Designing a minibinder against a colicin D immunity protein domain

A tyrosine that meets both a helix and a loop of the binder marks this site on the target, a colicin D immunity protein domain-containing protein. All structures and binding effects described here are computed, not measured.

Target sequence: MNKRIKLERYILKEYQAKDSQTFLYQLNYEFYFDKEKFSILLNNCNSLAKEYHEFGKSDNYDEVVKSLLAIFEHTLYLFFVHFVENDMFTISNYGKDLTATDVSDYYLQIRDITEKIIL

Starting binder, 93 residues: MRERLREELERHAEFLAGDEPLTFMQEGRLFAVARGALELLDEADEEGEGDDSEAWRRLRRASREVLSTPPDPDDAPEPRRRLAEASRGFLAQ

Backbone model:
Amino acid sequence: MNKRIKLERYILKEYQAKDSQTFLYQLNYEFYFDKEKFSILLNNCNSLAKEYHEFGKSDNYDEVVKSLLAIFEHTLYLFFVHFVENDMFTISNYGKDLTATDVSDYYLQIRDITEKIIL
Amino acid sequence: MRERLREELERHAEFLAGDEPLTFMQEGRLFAVARGALELLDEADEEGEGDDSEAWRRLRRASREVLSTPPDPDDAPEPRRRLAEASRGFLAQ
């Protein structure tokens, strides 16, 4: 119960992307993909999905899941524009500590979590 | 670089010209356009393709202003408008 509320608040804070220490803020405005922050996001989403499967939907379920899917969709969009047209957006650490294999693996994890989180 | 910059600004011209408040994703796009414009302007200068025209100075200044202004989810303020104006001025050459 308390764990689920903490996880929900974490996701809503990430979605707001107003704190410069959040993953989505750094990707969107600083053009940097922080692998540690994203791994924490994915782990927290897996934990939240388990909470929802065990205890059912919370009062905040619709808002939280919509926010999570928006985070994932935006992340995938930025991966796409980085590669497809050599757009003005580029991820600054791609080709350094962020590899093509990482991007592919993250996509698969996003897909898996999306299937789990939607009840 | 000058031609690539023109192509990129043309691609984003309709987006920049809008006057509705930006969503979070659109604010990120605004920042990406500003950063990309500065990078292409810098590359053009390094390759000797730059000039000292008012259009070039305005585009550089507006792009820097966007990047230095904290995102404002409630409003699409002066920096976006000035970048749109500078982009149109550049494209009109």

That tyrosine is target Tyr29, and it lies against binder Phe24, Glu27 and Phe31 from helix 2 and Pro71 from a loop. Further along, helix 2 meets the target loop bearing Met88, Phe89 and Thr90. Each mutant is made from the current lead, the best design so far, and compared with it. All mutations are in the binder.

Q: Does Phe24Tyr + Arg35Trp + Ala37Leu affect binding?

A: It seems to: predicted binding weakens. Binder Phe24 had nestled among target Ala17, Leu24, Asn28, Tyr29 and His74, while Arg35 hydrogen-bonded to the backbone of target Thr90. The mutant cannot be placed reliably, so the cause is uncertain.

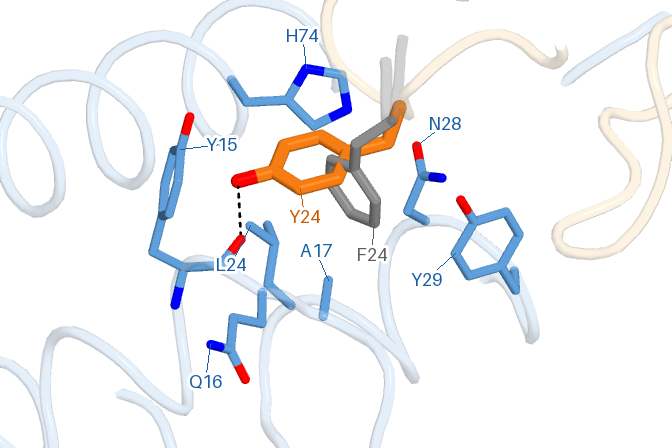
Phe24Tyr near target Leu24, Asn28 and His74, with the old side chain gray, the new one orange and target residues blue. In every panel, a dashed line is a polar contact in that particular model; the text goes by what most predictions agree on, which may be fewer bonds.

Q: Imagine the current lead with Glu8Met + Phe31Leu + Leu40Phe. How would its affinity compare?

A: Much lower, by prediction, with no dependable pose. Binder Glu8 and, faintly, Leu40 had touched target Met88. Binder Phe31 had rested on target Tyr29 and Phe31, an aromatic pairing that leucine may not reproduce.

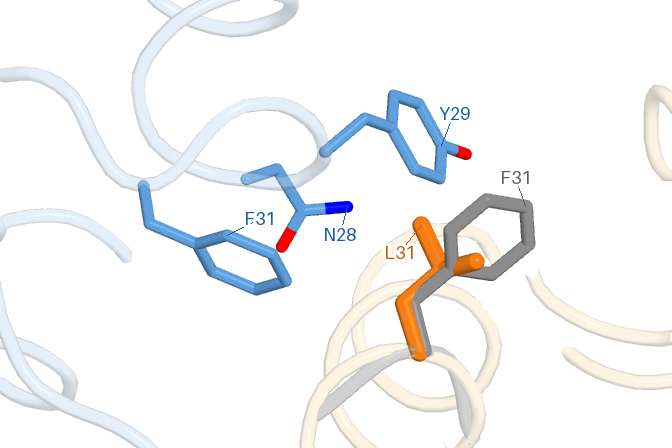
Phe31Leu overlaid on the lead's pose, beside target Tyr29 and Phe31.

Q: Would the Arg4Ser + Pro71Met mutant lose grip on the target?

A: Yes, its grip is expected to loosen, and its placement is uncertain. Binder Arg4 had no steady contact, whereas Pro71 leaned on target Tyr29. Proline's rigid ring may help hold that loop in place.

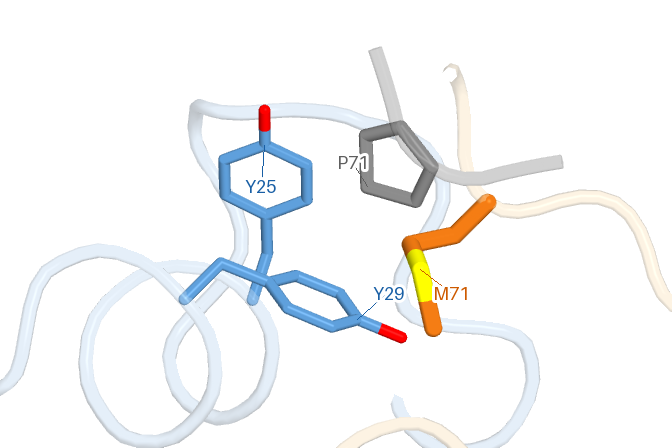
Pro71Met beside target Tyr25 and Tyr29.

Q: Is Phe24Trp + Glu27Met positive, negative or null for affinity?

A: Positive, the prediction says, and this becomes the current lead. Binder Trp24 gives up target Tyr29 but gains packing against target Tyr15 and a hydrogen bond to its backbone, which phenylalanine's ring cannot donate. Its own backbone bonds to target Asn28. Binder Met27 stays on target Tyr29, perhaps suiting the ring better than a charged glutamate does.

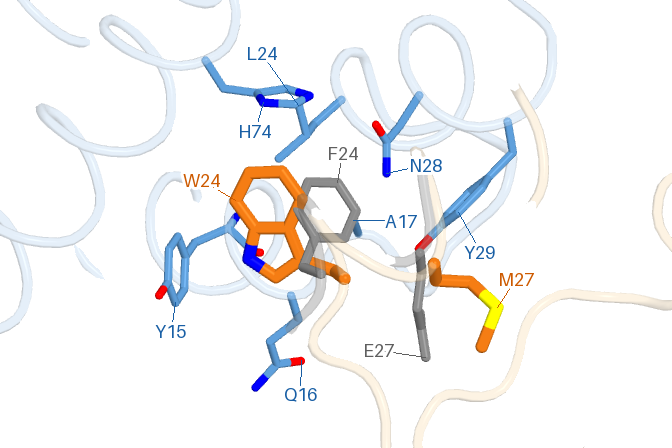
Phe24Trp + Glu27Met among target Tyr15, Asn28, Tyr29 and His74.

Q: Will Met27Thr + Gly28Met let the binder engage the target more strongly?

A: No, far less strongly in the model, and no clear pose emerges. Threonine may be too short to cover target Tyr29 as binder Met27 did. Binder Gly28 had grazed target Asn28 and Tyr29, possibly leaving no room for a side chain.

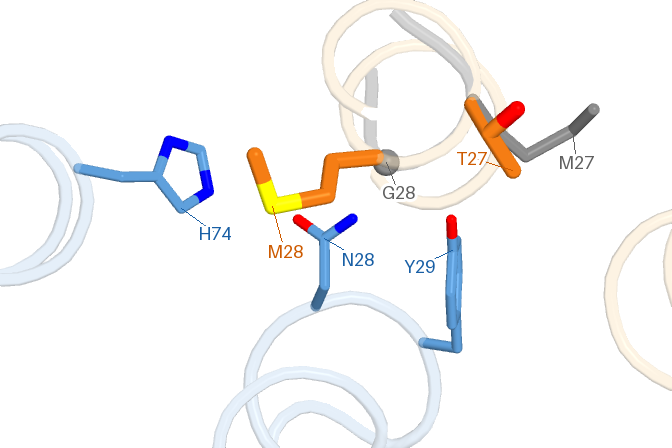
Met27Thr + Gly28Met overlaid on the lead's pose, near target Asn28, Tyr29 and His74.

Q: Suppose Arg11Ile + Met27Phe were present. Would this be a poorer binder?

A: Yes, a much poorer one is predicted, without a reliable pose. Binder Arg11 had only brushed target Asn86 and Asp87. Flexible Met27 may fit against target Tyr29 where a rigid ring cannot.

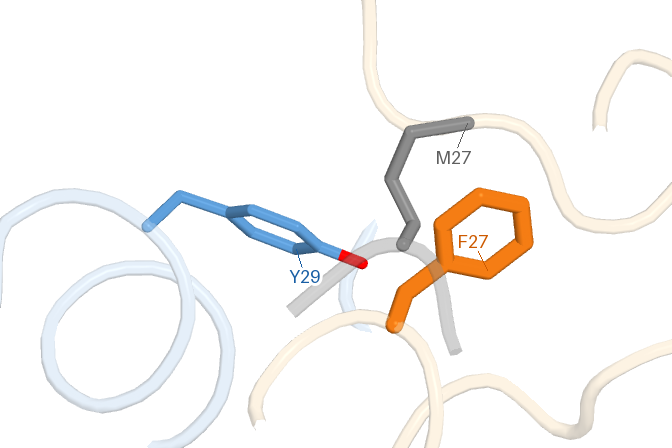
Met27Phe beside target Tyr29.

Q: Does Phe31Gln + Glu39Gln change how the binder binds?

A: It seems to: computed binding weakens sharply, and the pose becomes uncertain. Binder Glu39 had scarcely reached target Thr90, so the likelier cause is putting a polar amide where a ring met target Tyr29 and Phe31.

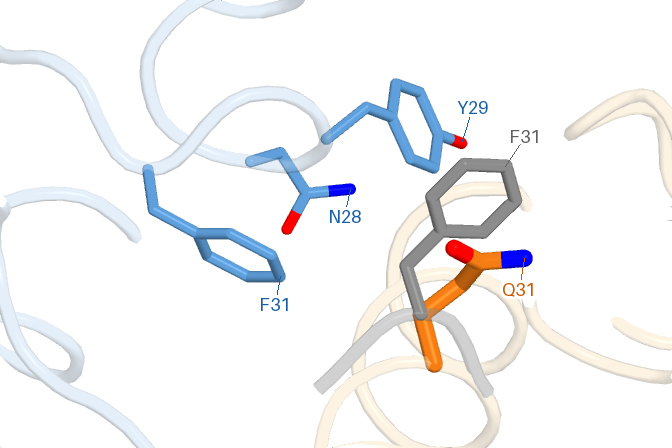
Phe31Gln beside target Asn28, Tyr29 and Phe31.

Q: Picture a binder differing from the current lead only by Gly28Arg + Phe31Leu. How would its affinity compare?

A: Its predicted affinity is far lower. With no trustworthy pose, the reasons are inferred: arginine may crowd target Asn28 and Tyr29, while leucine removes the ring that met target Phe31.

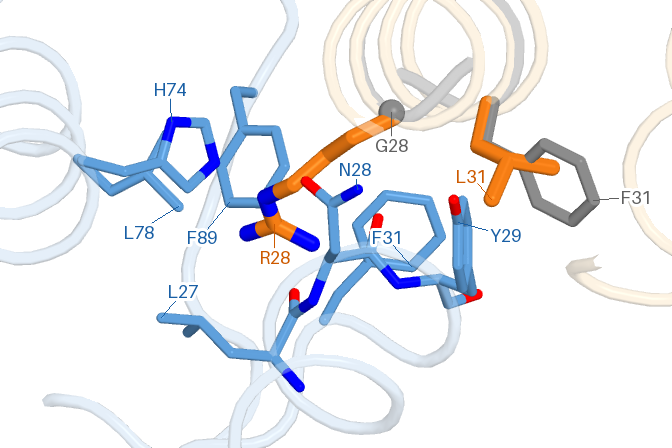
Gly28Arg + Phe31Leu overlaid on the lead's pose, near target Asn28, Tyr29 and Phe31.

Q: If Glu8His + Arg35Gly + Glu39Ile were made, would it lose grip?

A: Yes, its modelled grip loosens greatly, leaving no settled pose. Glycine removes the side chain that lay on target Phe31 and bonded to the backbone of target Thr90, and it may also destabilize helix 2. Histidine could disturb the contact with target Met88.

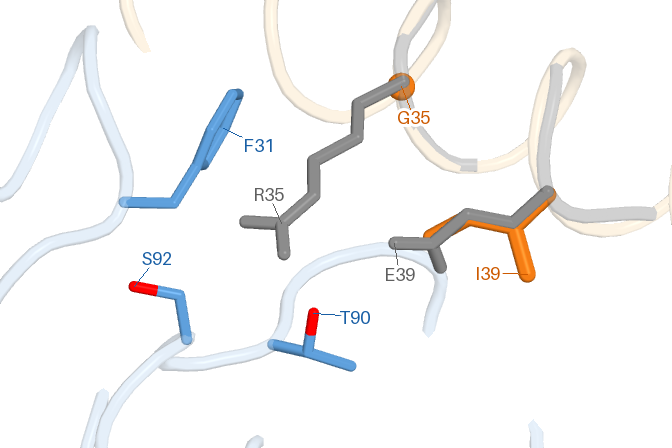
Arg35Gly + Glu39Ile overlaid on the lead's pose, near target Phe31, Thr90 and Ser92.

Q: How does Arg35Ser + Pro71Ile rate for affinity: positive, negative or null?

A: Strongly negative, by prediction, with the placement unresolved. Serine probably cannot span the gap to target Thr90, and isoleucine replaces a proline that sat against target Tyr25 and Tyr29.

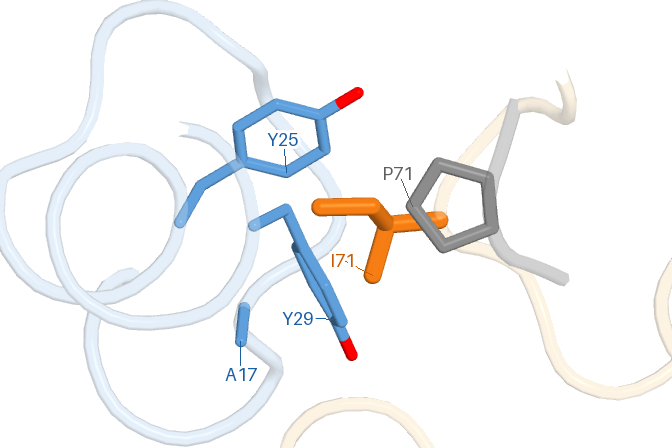
Pro71Ile overlaid on the lead's pose, beside target Tyr25 and Tyr29.

Q: Will Trp24Phe + Val33Ile make the binder engage more strongly?

A: No, less strongly, as modelled. Binder Phe24 still touches target Tyr15, Leu24 and His74, but loses the bond to the Tyr15 backbone and the packing with Ala17 and Asn28. Binder Ile33 stays on target Met88, and binder Arg11 gains a salt bridge to target Glu85, so losing the indole is the likelier cost.

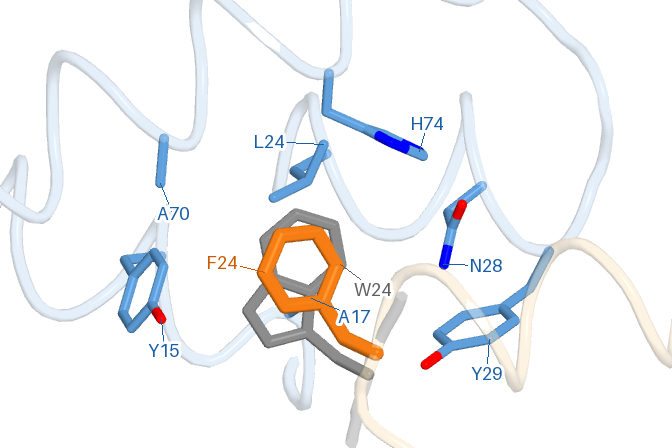
Trp24Phe among target Tyr15, Ala17, Leu24 and His74.

Q: Suppose the current lead carried Arg4Gln + Leu5Ile + Trp24Arg. Would it become a poorer binder?

A: Yes, a poorer one is expected. Binder Arg24 hydrogen-bonds to target Tyr15 and Gln16 but no longer lies against target Ala17, Leu24, Asn28 or His74, suggesting that polar bonds cannot replace a broad ring. In helix 1, Gln4 loses a bond to the backbone of target Glu85, and Ile5 has no steady contact.

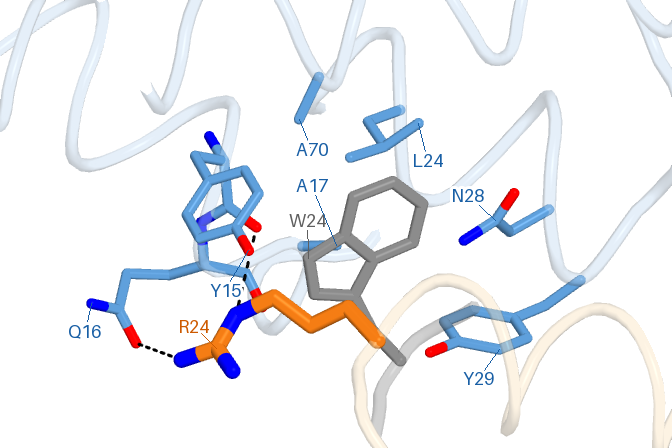
Trp24Arg near target Tyr15, Gln16 and Asn28.

Q: Does Met25Lys + Val33Ile affect binding?

A: It seems to: predicted binding improves, and this becomes the current lead. Binder Met25 had rested on target His74, whereas Lys25 forms a salt bridge with neighbouring Glu73. Binder Ile33 only skims target Met88 here, so the charge pair is the more plausible benefit, though it is not tested alone.

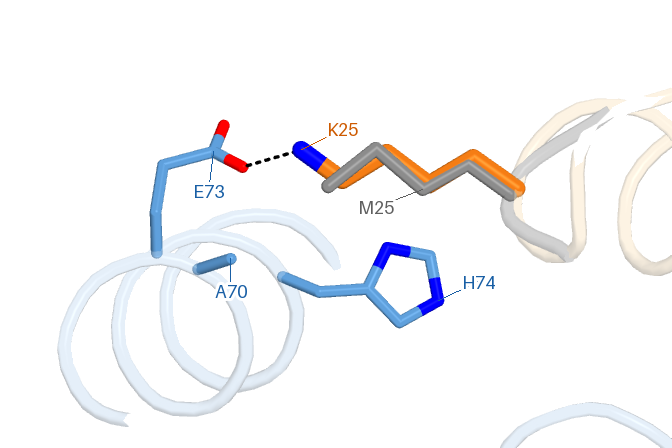
Met25Lys beside target Ala70, Glu73 and His74.

Q: Imagine adding Glu8Gln + Glu39Gln + Asp74Glu. How would affinity compare?

A: Computed affinity is higher, making this the current lead. The contacts do not explain why: as before, binder position 8 rests on target Met88, 39 grazes target Thr90, and 74, in helix 4, has no steady partner. Shedding negative charge near the target loop holding Glu85 and Asp87 might help.

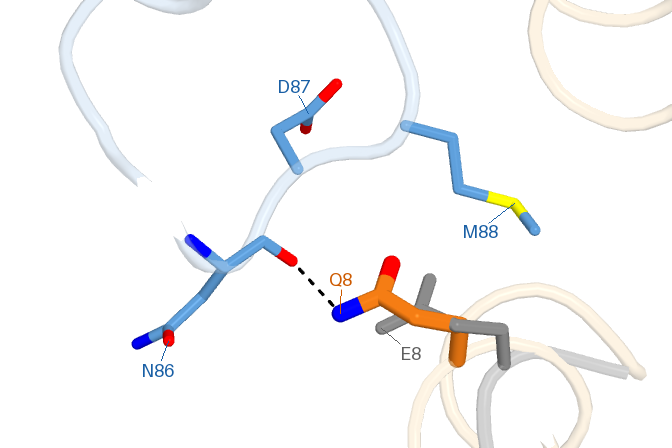
Glu8Gln beside target Asn86, Asp87 and Met88.

Q: Would a Phe31Tyr + Arg35Ser + Leu67Met mutant lose its hold?

A: Yes, its hold is predicted to loosen greatly. Binder Tyr31 keeps target Tyr29 but loses target Phe31, which Met67 in helix 3 now hardly reaches. Binder Ser35 still touches that ring but makes no hydrogen bonds to target Thr90. These losses may add up.

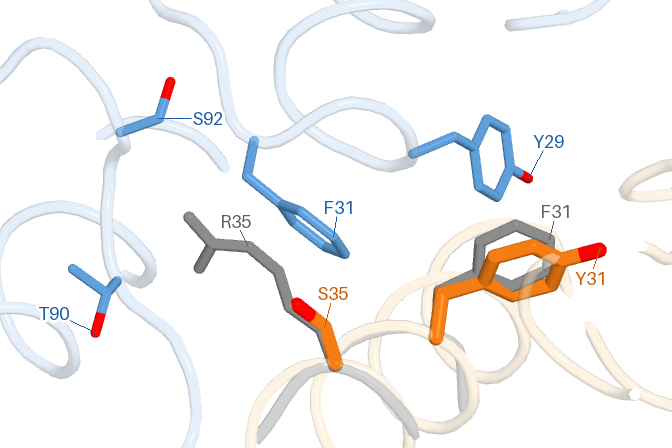
Phe31Tyr + Arg35Ser near target Tyr29, Phe31 and Thr90.

Q: Would you rate Trp24Phe + Gly28Glu + Gly36Asp positive, negative or null for affinity?

A: Strongly negative in the model, with no credible pose. Phenylalanine cannot keep the side-chain bond to target Tyr15, and the acids may force bulk and charge into tight spaces beside target Asn28, Tyr29 and Met88.

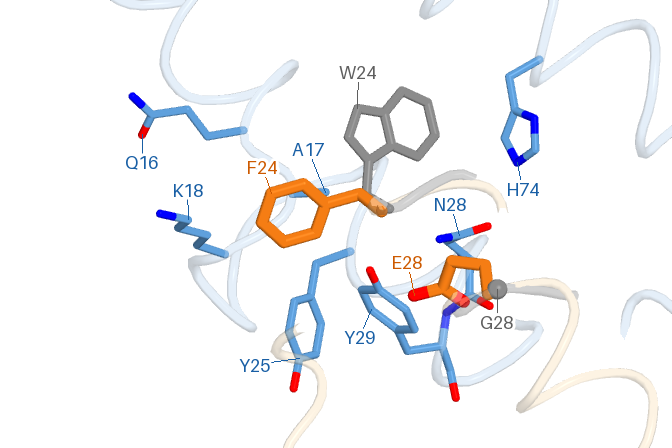
Trp24Phe + Gly28Glu overlaid on the lead's pose, near target Ala17, Asn28 and Tyr29.

Q: Will Gln8Phe + Trp24Arg + Gly48Asp let the binder engage more strongly?

A: No, far less strongly by prediction, and its position is unclear. Arginine again replaces the ring that lay among target Tyr15, Ala17, Leu24 and His74. Binder Phe8 may also fit poorly against target Met88, while the binder's loop residue Gly48 had no steady contact.

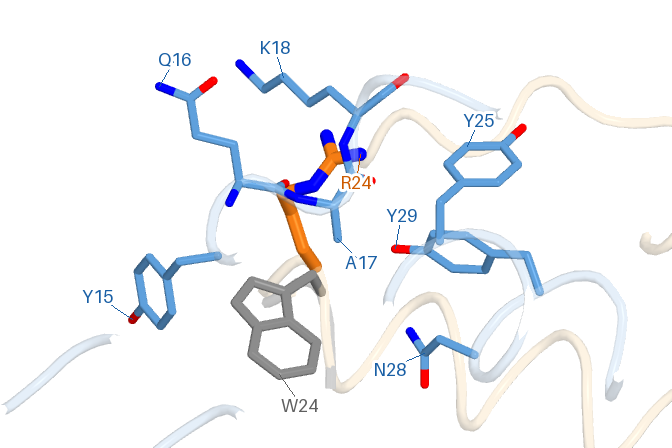
Trp24Arg overlaid on the lead's pose, near target Tyr15, Gln16 and Ala17.

Q: With Arg11Leu + Phe31Leu present, would the binder be poorer?

A: Yes, it is predicted to be poorer. Binder Leu31 keeps target Tyr29, but both it and binder Leu67 lose target Phe31. Position 11 has no steady contact before or after, so the missing ring is the probable cause.

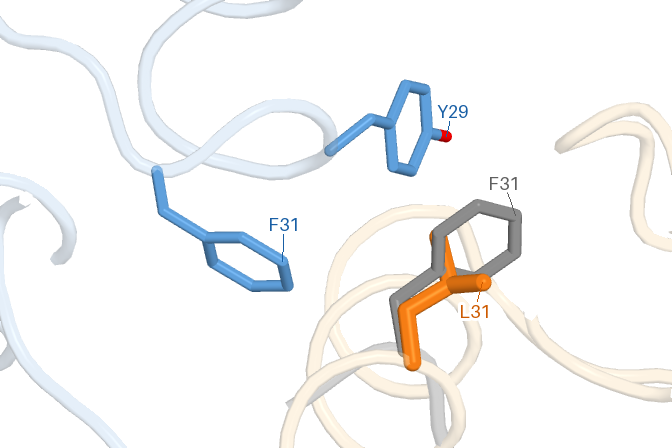
Phe31Leu beside target Tyr29 and Phe31.

Q: Does Gly36Met + Gln39Leu alter binding?

A: It seems to: modelled binding weakens greatly. Binder Met36 gains packing with target Asp87 and Met88, but Leu39 loses touch with target Thr90. Elsewhere, binder Trp24 leaves target Ala17, Arg35 loses a bond to target Thr90, and Leu67 leaves target Phe31. The added bulk may lever helix 2 out of position.

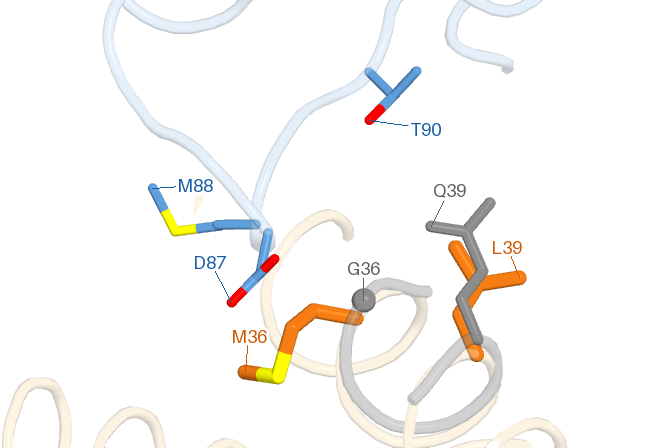
Gly36Met + Gln39Leu near target Asp87, Met88 and Thr90.

The best design overall carries Glu8Gln + Phe24Trp + Met25Lys + Glu27Met + Val33Ile + Glu39Gln + Asp74Glu. It is predicted to bind far better than the start, with a confidently modelled interface.

Final sequence: MRERLREQLERHAEFLAGDEPLTWKQMGRLFAIARGALQLLDEADEEGEGDDSEAWRRLRRASREVLSTPPDPEDAPEPRRRLAEASRGFLAQ

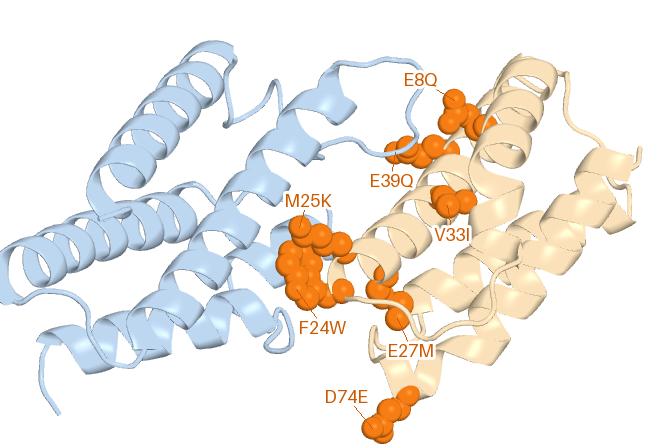
The final complex, with the target pale blue, the binder pale orange and side chains that differ from the start as orange spheres.

The predictions favor an interface carried by binder helix 2, although mutations always come in groups, so individual roles are inferred. Position 24 suits tryptophan, which combines broad packing with a hydrogen bond to the backbone of target Tyr15. Position 25 suits lysine, which pairs with target Glu73 and lies along His74. The target's aromatic patch of Tyr25, Tyr29 and Phe31 favors a flexible methionine at binder position 27, phenylalanine at 31, leucine at 67 and proline at 71. Position 35 suits a long hydrogen-bond donor, arginine, that reaches target Thr90, while binder Gln8, Ala32 and Ile33 cover target Met88 and Phe89.

The predictions also favor keeping glycine at binder positions 28 and 36, where larger or charged side chains appear only in mutants that fare much worse. They argue against replacing binder Phe31, shortening Arg35, or gaining a local contact at the expense of the fit along the rest of the helix.